# A helical minibinder on a MaoC-like protein

The surface in front of us is a stretch of beta strands and neighbouring loops, where small side chains lie among arginines and aspartates. It belongs to a bacterial MaoC-like domain-containing protein, and our 81-residue minibinder covers it with two helices. Every structure and effect here is computed, with predicted complexes judged at their interface and nothing measured.

The target: MTAPSVHEEPKATGTPEYVYAEDLMPDQAWDLGSHRLTEEEIVSFARQWDPHFFHIDPERAAAEGHFGGLIASGLQTLGVYQRLWAEQLSGHLRLIAGAGLDDVRFRRPVRPGDRLTGRSAVTSVDLEPARRRGRVGLRGALRNQHGEPVLGLASSVYVEMRVA

The starting binder: MSRSELFKEFMREQAAFEAADLKENPDDPKLLKSVQNFALTVAKSMKDPDDAREILEYLARELAGNPEFREFAREVFGLEA

Co-folded model of the target and the binder:
Amino acid sequence: MTAPSVHEEPKATGTPEYVYAEDLMPDQAWDLGSHRLTEEEIVSFARQWDPHFFHIDPERAAAEGHFGGLIASGLQTLGVYQRLWAEQLSGHLRLIAGAGLDDVRFRRPVRPGDRLTGRSAVTSVDLEPARRRGRVGLRGALRNQHGEPVLGLASSVYVEMRVA
Amino acid sequence: MSRSELFKEFMREQAAFEAADLKENPDDPKLLKSVQNFALTVAKSMKDPDDAREILEYLARELAGNPEFREFAREVFGLEA
């Protein structure tokens, strides 16, 4: 894979360096980098996709919300993970499609100014030669700037196999 | 940190999170299934059996108070308390 800048895997000679299902192995993990969520981002996302008052209205969230202030939508938090994952792996992974998200848990609220840091790990690779793809199992997580868990998930993607 | 070392650290963190969630909500069948699936993932994905055993033993100790997980750990991995 071109491969996260701190981790490297095999490359095709003389052509764009693509990562295929055969190049992925269980016991591989990546730091995905970080993203700081701003209040503006939180409100903008929630107005479009998750318009609960505690995601939109800081004053009302502080006065009436169960979290004592504005918090990000869980859907946005999942989106941050996916963005970091895609940025780390985009351009070189022969991704076919997401196959599923499983066991998504929002472990801690995310507040304006929080810095979310991602990690991802390959937990399985099941090659399907008849369909020329592999099903790749993943675990992912986000932590905040204090090292506290924010998000955990299991997921899977289909990745191309090399043409034989 | 190497990808293999990062993987070990990440899986230890996930074990702690899975155990804490089930301890806080011990009667939740989804959380029980989640930690059972995580334990199976540890066994399948970690290449060093000592690393896998460390995590599985951690889960068995942390969740010894959960009868269903205790039985699972004994039956599937041969682990006690």

Each candidate is made from, and compared with, the best design so far, the incumbent. Replacements are always in the binder.

## Along the first helix

We begin with aspartate in place of Phe7, glutamine in place of Glu18 and glutamate in place of Asp21. Phe7 rests on target Asp27, Ala29 and Ala121. Glu18 pairs with target Arg105 and Arg139, close to Asp103, and Asp21 with Arg105 and Arg107.

This candidate is predicted to be a far worse binder than the incumbent, and has no reliable pose. A carboxylate beside target Asp27 is a plausible culprit, though the three changes cannot be separated.

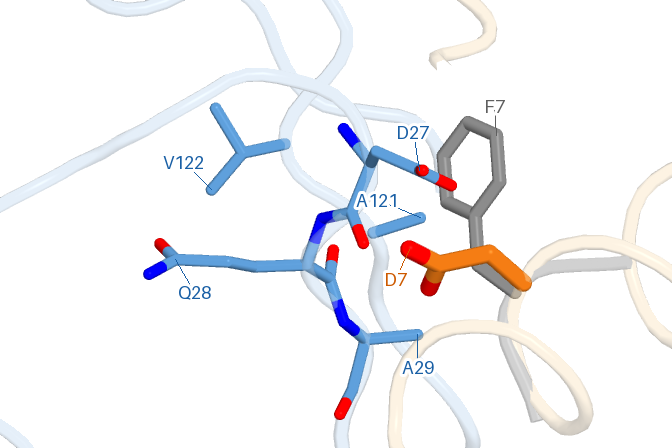
Aspartate in place of Phe7, overlaid on the earlier pose near target Asp27, Ala29 and Ala121, with the old side chain gray, the new orange and the target blue. Throughout, dashed lines are the polar contacts of just the one model drawn; the text follows the consensus of the predictions, so the two can differ.

Next come alanine in place of Ser4, which grazes target Asp27, and methionine in place of Phe17, which lies against target Arg107 and Pro149.

The predicted call is reduced binding. Both keep their partners, while binder Arg3 leaves target Gln28 and binder Lys47 gains a salt bridge to Asp27. These shifts offer no clear explanation.

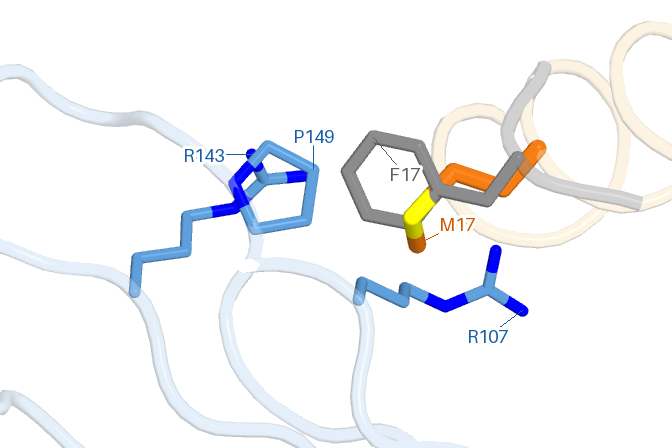
Methionine in place of Phe17, with target Arg107, Arg143 and Pro149.

Now take phenylalanine in place of Leu6, which nestles against target Ala29, Trp30, Asp31 and Arg119.

The model gives a regression from the incumbent. The ring meets the same residues, so perhaps it fits them less comfortably than leucine.

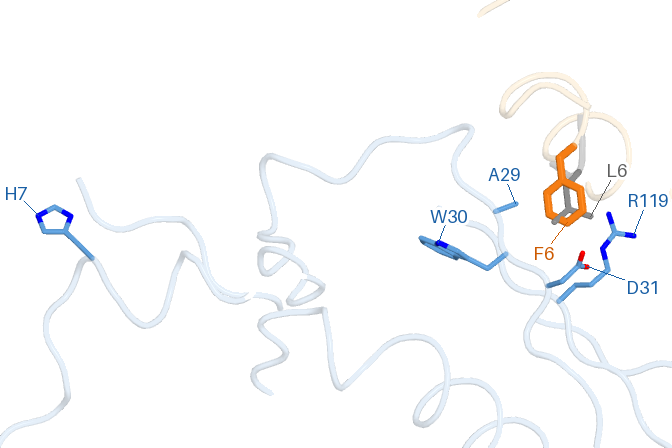
Phenylalanine in place of Leu6, with target Ala29, Trp30, Asp31 and Arg119.

Consider valine in place of Phe7, the ring over target Asp27, Ala29 and Ala121.

We get a far worse predicted binder, with no dependable pose. Greasiness alone seems insufficient: valine probably cannot reach across the small alanines, and it suits helices less well.

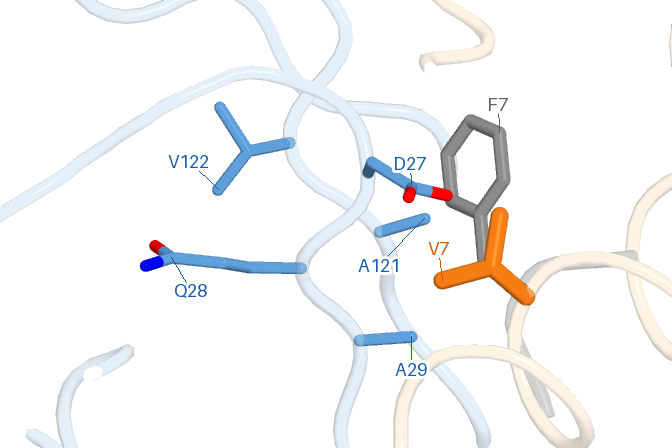
Valine in place of Phe7, with target Asp27, Ala29 and Ala121.

## Around the arginines

This candidate has glutamine in place of Glu13, methionine in place of Glu18 and alanine in place of Leu31. Glu13 pairs with target Arg119, Glu18 with Arg105 and Arg139, and Leu31 leans on Arg105.

Computed binding drops sharply. All three new side chains merely brush the target, and binder Ser34 loses its hydrogen bond to Arg105. Contacts gained elsewhere apparently cannot repay the lost salt bridges and packing.

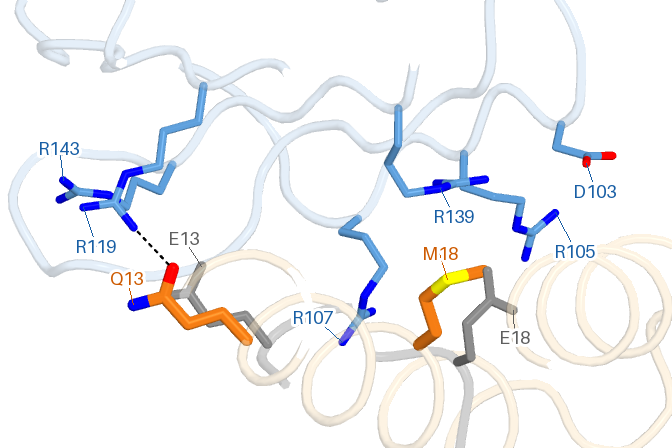
Methionine in place of Glu18 and glutamine in place of Glu13, with target Arg105, Arg119 and Arg139.

At the same second-helix position against target Arg105, we try isoleucine in place of Leu31.

This is a predicted improvement, and becomes the incumbent. Isoleucine itself hardly reaches Arg105, but binder Glu18 gains a salt bridge to target Arg107 and escapes the like charge of Asp103. The benefit may be indirect, and it comes despite lost contacts at binder Phe17 and Ser34.

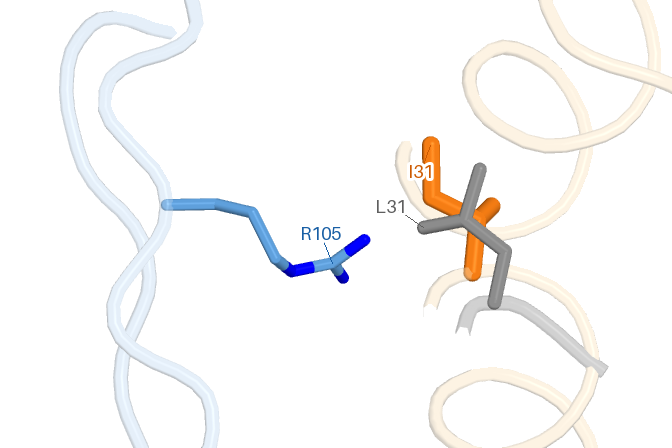
Isoleucine in place of Leu31, with target Arg105.

Next we have alanine in place of Phe17, now resting on target Pro149, and arginine in place of Asn37, which skims target Asp103.

The pair is predicted to bind better, and both are carried forward. Arg37 forms a salt bridge with Asp103, while Ala17 fits against Arg107 and Pro149. Charge pairing and reduced bulk could each contribute.

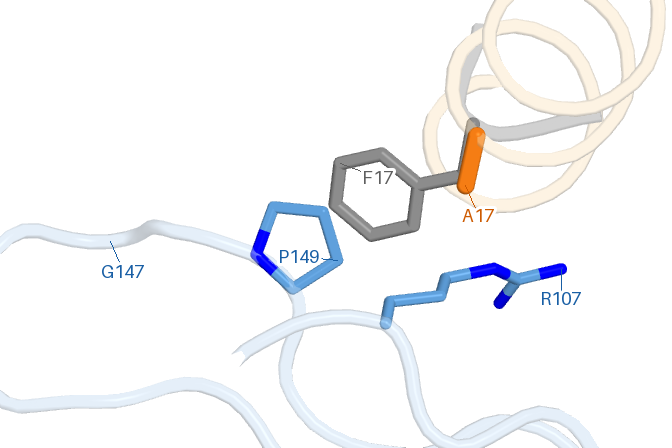
Alanine in place of Phe17, with target Arg107, Gly147 and Pro149.

## Across the strands

We return to phenylalanine in place of Leu6, on target residues 29 to 31 and Arg119, adding glutamate in place of Gln14, which lightly touches target Arg107, Arg139 and Ala141.

Predicted binding is about the same, so the incumbent stays. Glu14 pairs with target Arg107, Arg139 and Arg143; Phe6 keeps leucine's partners, and binder Glu9 loses its bridge to Arg119. Since Phe6 alone cost something earlier, the glutamate may be offsetting it.

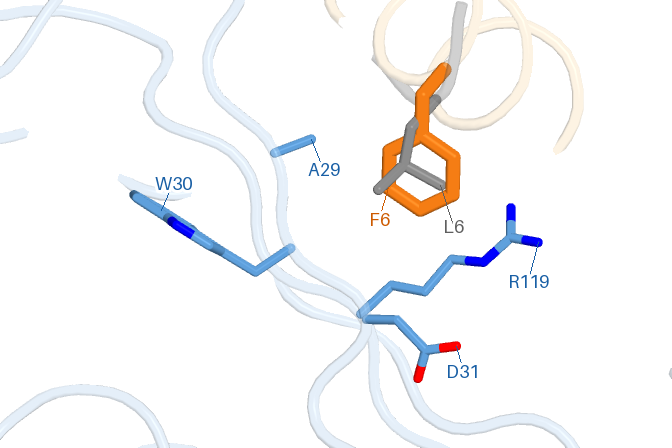
Phenylalanine in place of Leu6, with target Ala29, Trp30, Asp31 and Arg119.

Now come tyrosine in place of Phe10 and asparagine in place of Ser34. Phe10 covers target Arg119, Ala121, Arg139, Gly140 and Ala141, and Ser34 sits against target Asp103.

The model shows a large regression. Both keep their neighbours, and the tyrosine even hydrogen-bonds to the target backbone at residues 139 to 141. Burying a hydroxyl may cost more than those bonds return, though Asn34 could share the blame.

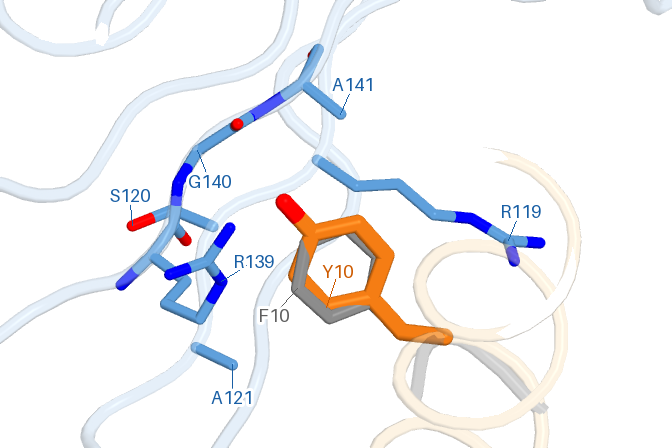
Tyrosine in place of Phe10, with target Arg119, Ala121, Arg139, Gly140 and Ala141.

Here we combine glutamine in place of Arg3, glutamate in place of Gln14 and tryptophan in place of Glu18. Arg3 lies on target Gln28, Gln14 grazes Arg107, Arg139 and Ala141, and Glu18 pairs with Arg107 and Arg139.

The result is a better predicted binder, and all three join the incumbent. Gln3 hydrogen-bonds to the backbone of target Ala29, Glu14 pairs with Arg107 and Arg143, and Trp18 spreads over Asp103, Arg105 and Arg107. Binder Glu13 also engages Arg143. Plausibly, Glu14 takes over the charge pairing while the broad indole covers the arginines, but none is tested alone.

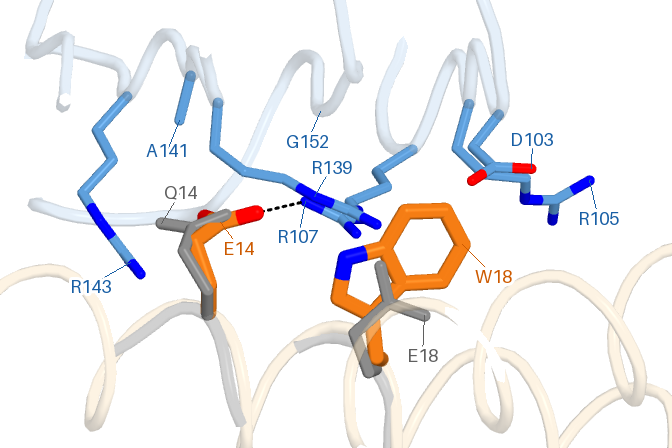
Glutamate in place of Gln14 and tryptophan in place of Glu18, with target Asp103, Arg105, Arg107 and Arg143.

## The second helix and the loops

We try asparagine in place of Arg37, the partner of target Asp103, with glutamate in place of Val76, which has no lasting target contact.

The predicted call is essentially no effect, and neither is kept. Asn37 hydrogen-bonds to Asp103, and Glu76 stays clear of the target. A neutral polar partner seems adequate here.

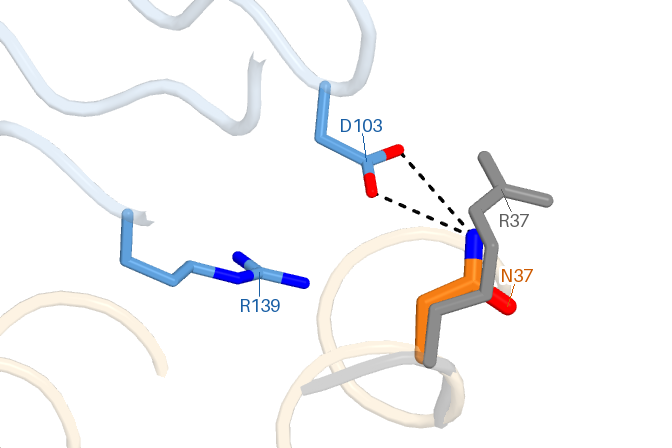
Asparagine in place of Arg37, with target Asp103 and Arg139.

Next is glutamate in place of Ile31, which by now rests against target Arg105.

The model finds no real change, so isoleucine stays. Glutamate keeps the packing and adds a salt bridge to Arg105, perhaps worth little where water competes for both charges.

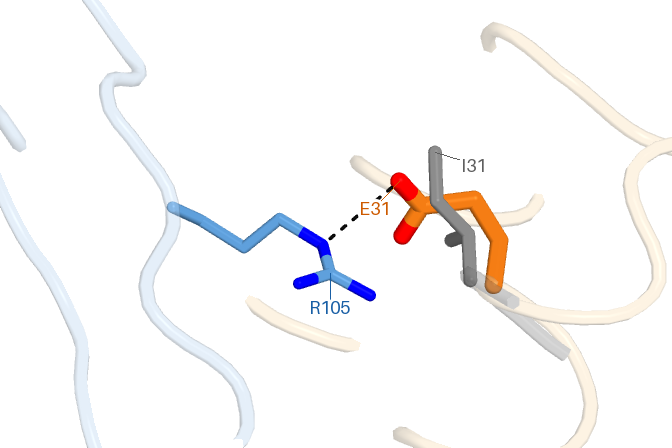
Glutamate in place of Ile31, with target Arg105.

## The amino-terminal turns

Consider glutamate in place of Leu6 and lysine in place of Phe10. Leu6 covers target residues 29 to 31 and Arg119; Phe10 covers Arg119, Ala121 and residues 139 to 141.

This is a far worse predicted binder, with no trustworthy pose. Probably the loss of nonpolar packing is compounded by repulsion, with glutamate near target Asp31 and lysine among arginines.

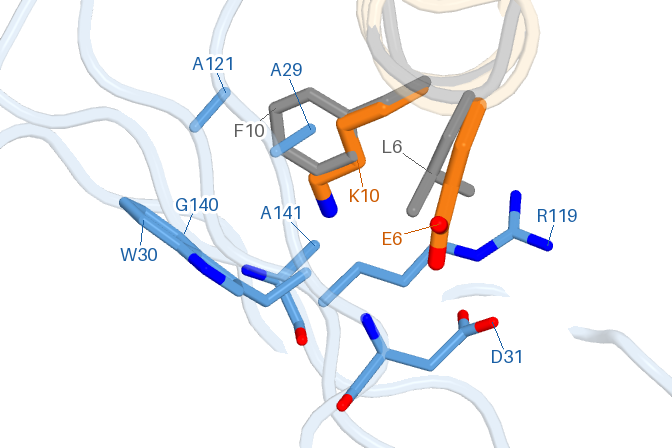
Lysine in place of Phe10 and glutamate in place of Leu6, overlaid on the earlier pose near target Asp31, Arg119 and Ala121.

Now take lysine in place of Gln3, which hydrogen-bonds to the backbone of target Ala29.

Computed binding is about level, and glutamine remains. Lysine only skims target Asp27, Ala29 and Trp30, suggesting that the hydrogen bond is dispensable.

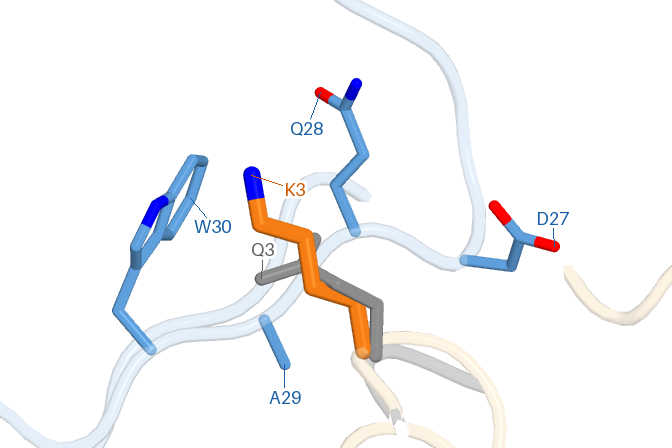
Lysine in place of Gln3, with target Asp27, Ala29 and Trp30.

We turn to proline in place of Glu9, aspartate in place of Phe10 and asparagine in place of Ser34. Glu9 pairs with target Arg119, Phe10 lies across the strands around Ala121 and Gly140, and Ser34 hydrogen-bonds to Asp103.

The prediction is a steep regression, without a credible pose. Proline may disrupt the helix and aspartate forfeits the ring's packing, but their shares, and that of Asn34, are unknown.

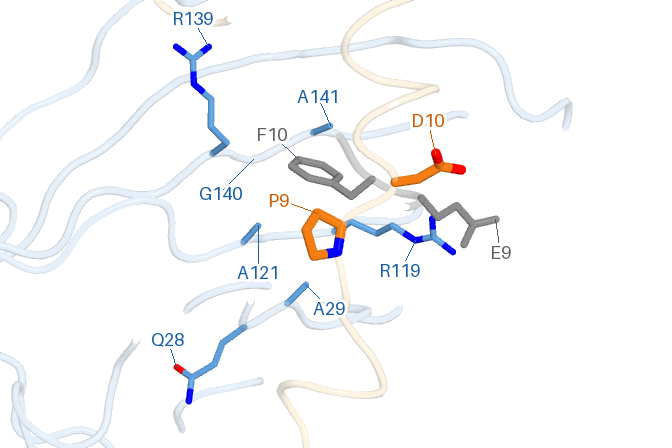
Aspartate in place of Phe10 and proline in place of Glu9, overlaid on the earlier pose near target Arg119, Ala121 and Arg139.

## What this surface wants

The best design carries Gln3, Glu14, Ala17, Trp18, Ile31 and Arg37. It is predicted to bind far better than the start, with a confidently modelled interface.

Its sequence: MSQSELFKEFMREEAAAWAADLKENPDDPKILKSVQRFALTVAKSMKDPDDAREILEYLARELAGNPEFREFAREVFGLEA

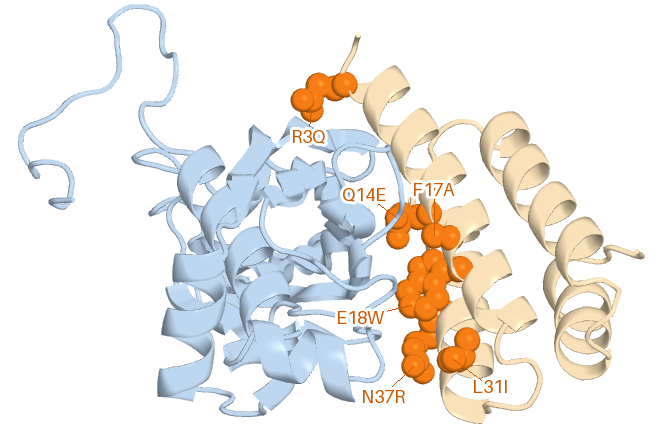
The final complex, target pale blue and binder pale orange, with side chains that differ from the start as orange spheres.

The predictions favor a nonpolar core of binder Leu6, Phe7 and Phe10 over the target's strands around Ala29, Ala121 and Gly140. Beside it, they favor acidic residues at binder positions 9, 13, 14 and 21, facing target Arg119, Arg143, Arg107 and Arg105. Small Ala17 and broad Trp18 suit the loops, though each arrives with other replacements. Binder position 37 accepts either arginine or asparagine opposite target Asp103, and positions 3 and 31 allow some variety.

The predictions argue against shrinking Phe7, enlarging Leu6, or putting charged or polar groups into the core, although that last evidence comes from combined replacements. They also caution against proline in the first helix, and against assuming that an extra hydrogen bond or salt bridge makes a better design.